The target is an RNA 2-O ribose methyltransferase substrate binding domain-containing protein from Ignavibacteria.

Target sequence (possibly a single domain): MITKAEMKYYSSLLKKNCRDEENKFLVEGEKLILEALSSRLECEVVICKKKFFDENDETVELLRKLVHRFEIISEKEFQKIQATVNSQGIVGVFKKKPTKASSNEIKGKLIAALEGINDPGNVGTIIRTADWFGVKEVLISNSCADIYNPKTIRASAGSFFHLTVIIDDNLIQSLDSFKNKGYKILCADITGKNIYHYKKSEKEVIVFSNEANGPSTELLNIAEERVTVPKKGMAESLNVASASAVILSELTKN

Starting nanobody, numbered sequentially along the chain: QVQLVESGGGLVQAGGSLRLSCAASGSDPYVILEGWYRQAPGKQRELVATILRNGVIVYADSVKGRFTISRDNAKNTVYLQMNSLKPEDTAVYYCRHLVTLRAAGLDYWGQGTQVTVSS

All structures and changes in binding described here are computed predictions, not measurements.

## Candidate 1: G105→R

Replacing G105 in the binder's CDR3 with arginine gives a predicted gain over the starting design. The glycine only grazes target K31, whereas the long, positively charged arginine forms a salt bridge with target E30. Elsewhere, binder Y30 picks up hydrogen bonds to target E35 and H162, while several contacts disappear, including the salt bridge from binder R53 to E35. The new charge pair may help, but it is part of a wider rearrangement. R105 is carried forward.

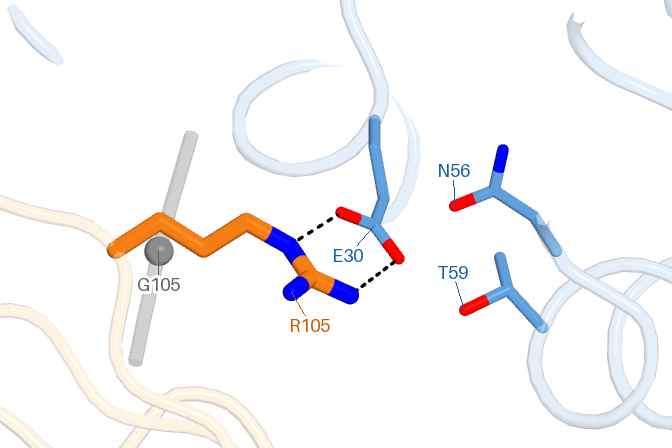
G105→R near target E30, N56 and T59, with the old binder laid onto the new pose, the old side chain in gray, the new one in orange and target residues in blue. Only one of the repeated predictions is pictured each time, with dashes for its possible hydrogen bonds; some don't hold up in repeat predictions, and the text doesn't count them.

## Candidate 2: V56→I

In CDR2, V56→I brings a predicted loss against the best design so far. Valine packs against target S38 and R40, but isoleucine keeps only the R40 contact. The extra carbon may fit poorly here, a reminder that even a conservative replacement changes shape. V56 stays.

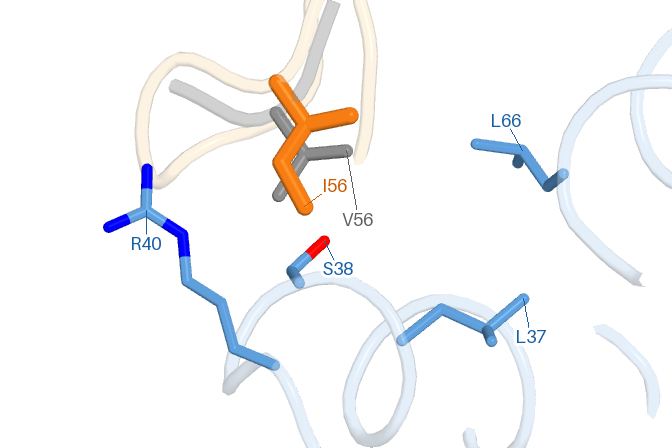
V56→I with target L37, S38, R40 and L66.

## Candidate 3: I32→T

A predicted loss follows from I32→T in CDR1. Isoleucine lies against target K31 and L34, and the smaller, more polar threonine reaches only L34. Binder R45 gains a salt bridge to target E58 and binder R105 a hydrogen bond to target T59, evidently without compensating. This helical surface probably prefers the larger nonpolar side chain, so I32 is retained.

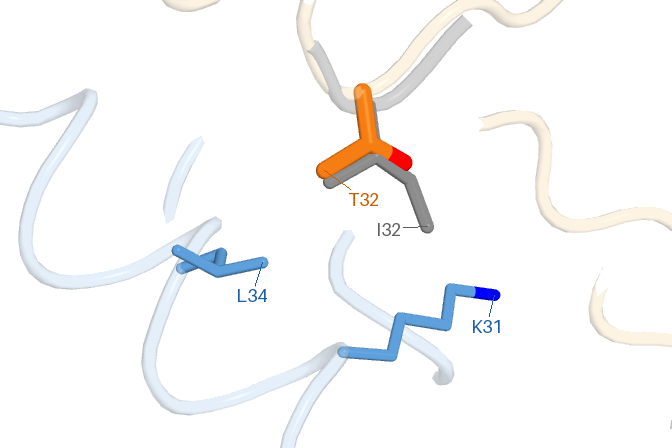
I32→T beside target K31 and L34.

## Candidate 4: R53→G

R53→G removes a CDR2 side chain and yields a predicted gain. The arginine by now only brushes target E35, S38 and H162, and glycine keeps just a light touch on S38. The pose shifts: binder I32 packs on target E35, R45 pairs with target E58, and N54 hydrogen-bonds to the backbone of target L37, while binder Y30 loses its contacts with E35 and its hydrogen bond to H162. Shedding a bulky, underused side chain may let the binder settle better. G53 joins R105 in the best design so far.

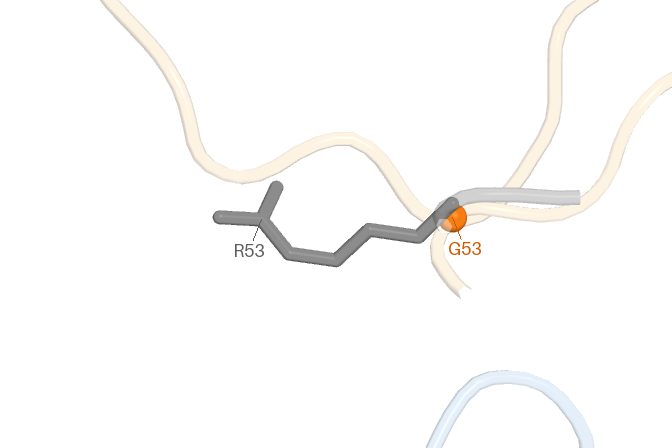
R53→G, with the old binder laid onto the new pose and no target residue near enough to be drawn.

## Candidate 5: R102→N

With R102→N in CDR3, predicted binding is essentially unchanged. Both side chains pack on target W132, which suggests that this contact needs neither arginine's length nor its charge. A new salt bridge from binder R96 to target E30 and packing of binder R105 on target E35 bring no net benefit. R102 remains.

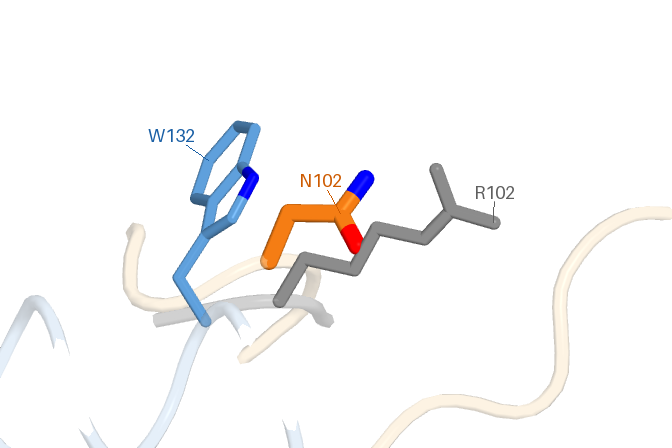
R102→N next to target W132.

## Candidate 6: Y30→N

The CDR1 replacement Y30→N produces neither a predicted gain nor a loss. Tyrosine packs on target H162, while asparagine makes no lasting contact with the target. Meanwhile, binder A103 comes to rest on target W132. Either the ring contributes little or the new contact offsets its removal. The design keeps Y30.

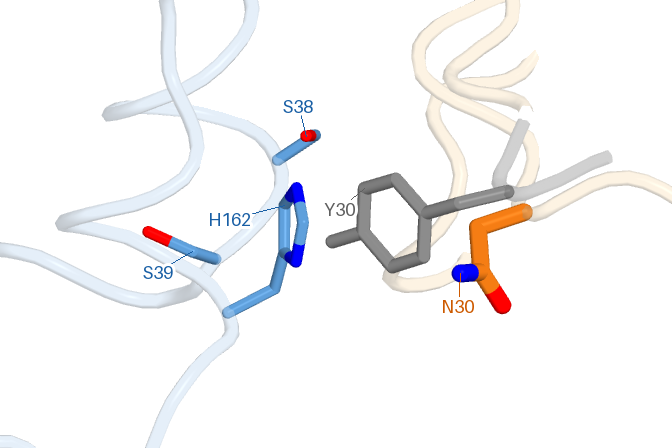
Y30→N near target S38, S39 and H162.

## Candidate 7: R105→K

Exchanging R105→K in CDR3 leaves predicted binding about level. In the current pose, the arginine packs on target K31 and L32 and hydrogen-bonds to the backbone of target A157. Lysine does the same and adds a salt bridge with target E35. Either long, positive side chain seems to serve, and an added salt bridge need not mean an improvement. R105 is kept.

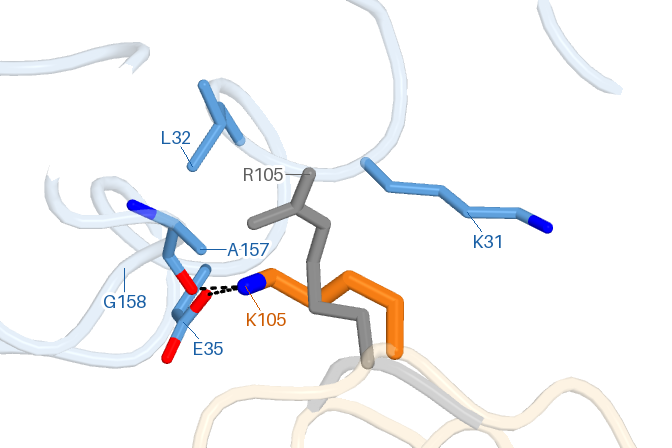
R105→K among target K31, L32, E35, A157 and G158.

## Candidate 8: N54→T

N54→T, in CDR2, makes no appreciable difference to predicted binding. Asparagine packs on target S38 and hydrogen-bonds to the backbone of target L37. Threonine packs on S38 and R40, and its own backbone hydrogen-bonds to R40. These small polar residues appear to offer comparable ways of meeting the end of the target's helix. N54 stays in place.

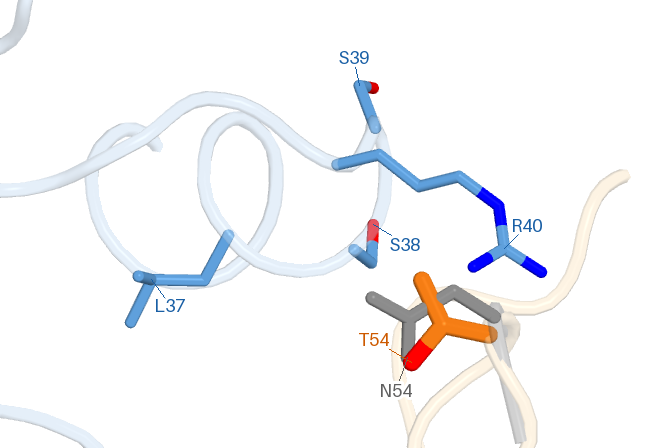
N54→T with target L37, S38, S39 and R40.

## Candidate 9: L52→W

L52→W in CDR2 causes a large predicted loss. Leucine nestles against target L37, S38 and L66, a mostly nonpolar patch. With tryptophan, the complex cannot be modelled reliably, so there are no new contacts to interpret. The likely cause is that the broad, rigid indole does not fit where leucine does. L52 is retained.

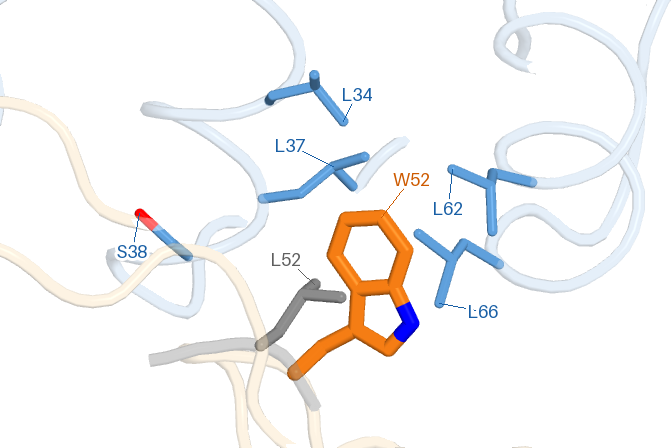
L52→W with target L34, L37, S38, L62 and L66.

## Candidate 10: V58→F

For V58→F, also in CDR2, the result is a large predicted loss. Valine sits against L62, K65 and L66 on a target helix, while the phenylalanine variant finds no dependable binding position. Both residues are hydrophobic, so size and shape are the probable issue: a ring may crowd a surface that a short branched side chain already covers. V58 remains.

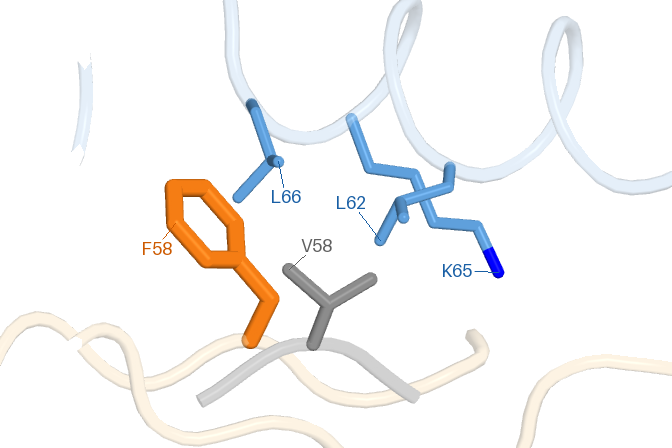
V58→F beside target L62, K65 and L66.

## Candidate 11: T100→H

A predicted gain comes with T100→H in CDR3. Threonine hydrogen-bonds to target E35 and packs on target H162. Histidine preserves both interactions, adds hydrogen bonds to target D131 and S159, and packs on E35, G158 and S159. Its ring can donate and accept hydrogen bonds, which plausibly suits this polar site.

Elsewhere, the backbone of binder A103 bonds to D131 and binder Y30 bonds to the backbone of target S38, although binder R96 now lies close to the like-charged target K31. H100 is carried forward with G53 and R105.

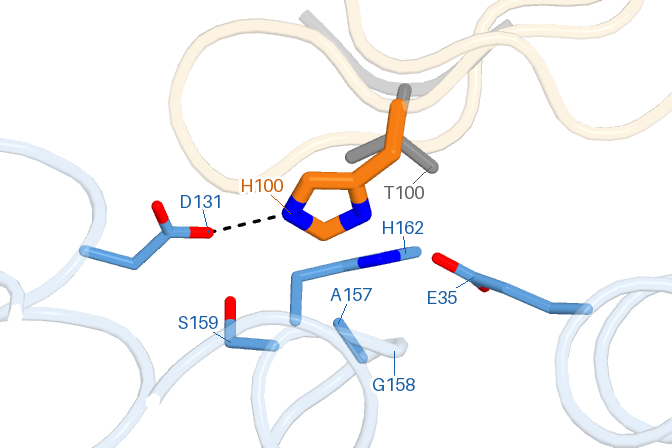
T100→H among target E35, D131, A157, G158, S159 and H162.

## Candidate 12: D107→R

Reversing a CDR3 charge with D107→R leads to a large predicted loss. Aspartate packs on target K31 and forms a salt bridge with it, but the arginine variant has no trustworthy modelled pose. The replacement probably turns attraction into repulsion, beside a lysine that already has binder R96 and R105 nearby. D107 stays.

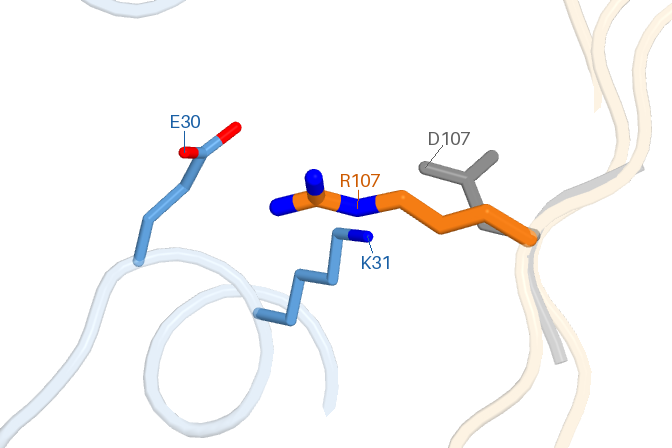
D107→R near target E30 and K31, with the variant laid onto the earlier design's pose.

## Candidate 13: R96→K

R96→K, at the base of CDR3, registers a predicted loss. Arginine sits near the positive charge of target K31, and lysine has no persistent target contact, which might look like relief. However, binder H100 loses its hydrogen bond to target D131 and its packing on S159, while gaining a bond to the backbone of target A157. Binder Y30 also loses its bond to target S38. Arginine may therefore support the binding loops indirectly, and it is kept.

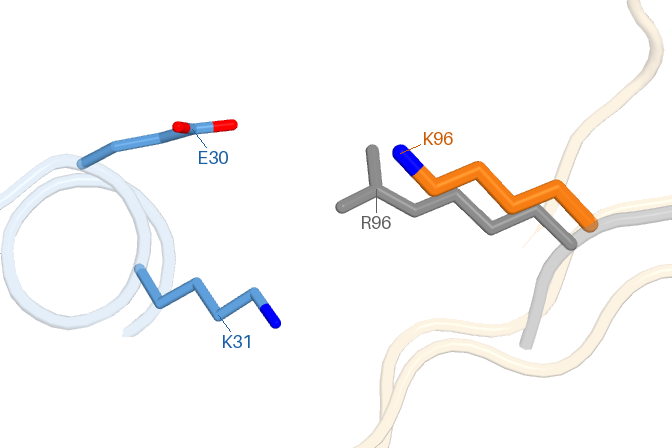
R96→K near target E30 and K31.

## Candidate 14: Y30→I

In CDR1, Y30→I delivers a predicted gain. Tyrosine packs on target H162 and hydrogen-bonds to the backbone of target S38, whereas isoleucine keeps only the packing. The contacts alone do not explain the improvement. Since asparagine lost the H162 contact and was neutral in an earlier design, one possibility is that a compact nonpolar group provides this packing more comfortably than a ring. I30 is adopted.

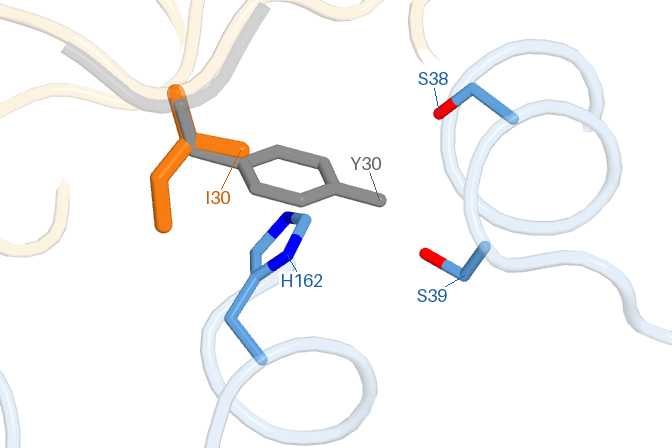
Y30→I near target S38, S39 and H162.

## The final design

The best design overall carries Y30→I/R53→G/T100→H/G105→R. It shows a large predicted gain over the start, and its interface is modelled with confidence.

Final sequence: QVQLVESGGGLVQAGGSLRLSCAASGSDPIVILEGWYRQAPGKQRELVATILGNGVIVYADSVKGRFTISRDNAKNTVYLQMNSLKPEDTAVYYCRHLVHLRAARLDYWGQGTQVTVSS

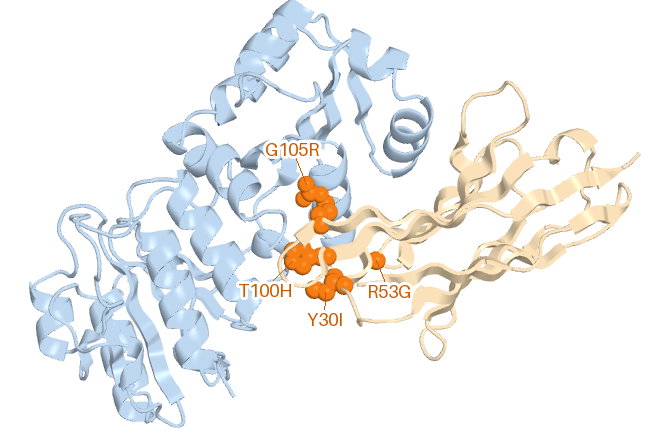
The final complex, with the target in pale blue, the binder in pale orange and side chains that differ from the start as orange spheres.

## What this target wants

The predictions favor moderately sized aliphatic side chains against the target's helical patch of L34, L37, L62 and L66. Binder I32, L52 and V58 carry this packing, joined by L33, L47 and L98. Nearby, they favor valine at binder 56, glycine over arginine at 53, and either asparagine or threonine at 54.

At the polar site formed by target E35, D131, S159 and H162, the preferred arrangement is histidine at binder 100, with isoleucine at 30 resting on H162. Around target K31, it is aspartate at binder 107, a long positive side chain at 105 and arginine at 96. Binder 102 tolerates arginine or asparagine against target W132. Framework residues R45 and D61 pair with target E58 and K65, though neither was varied.

The predictions argue against large aromatics at binder 52 and 58, a positive charge at 107, and the seemingly mild replacements I32→T, V56→I and R96→K.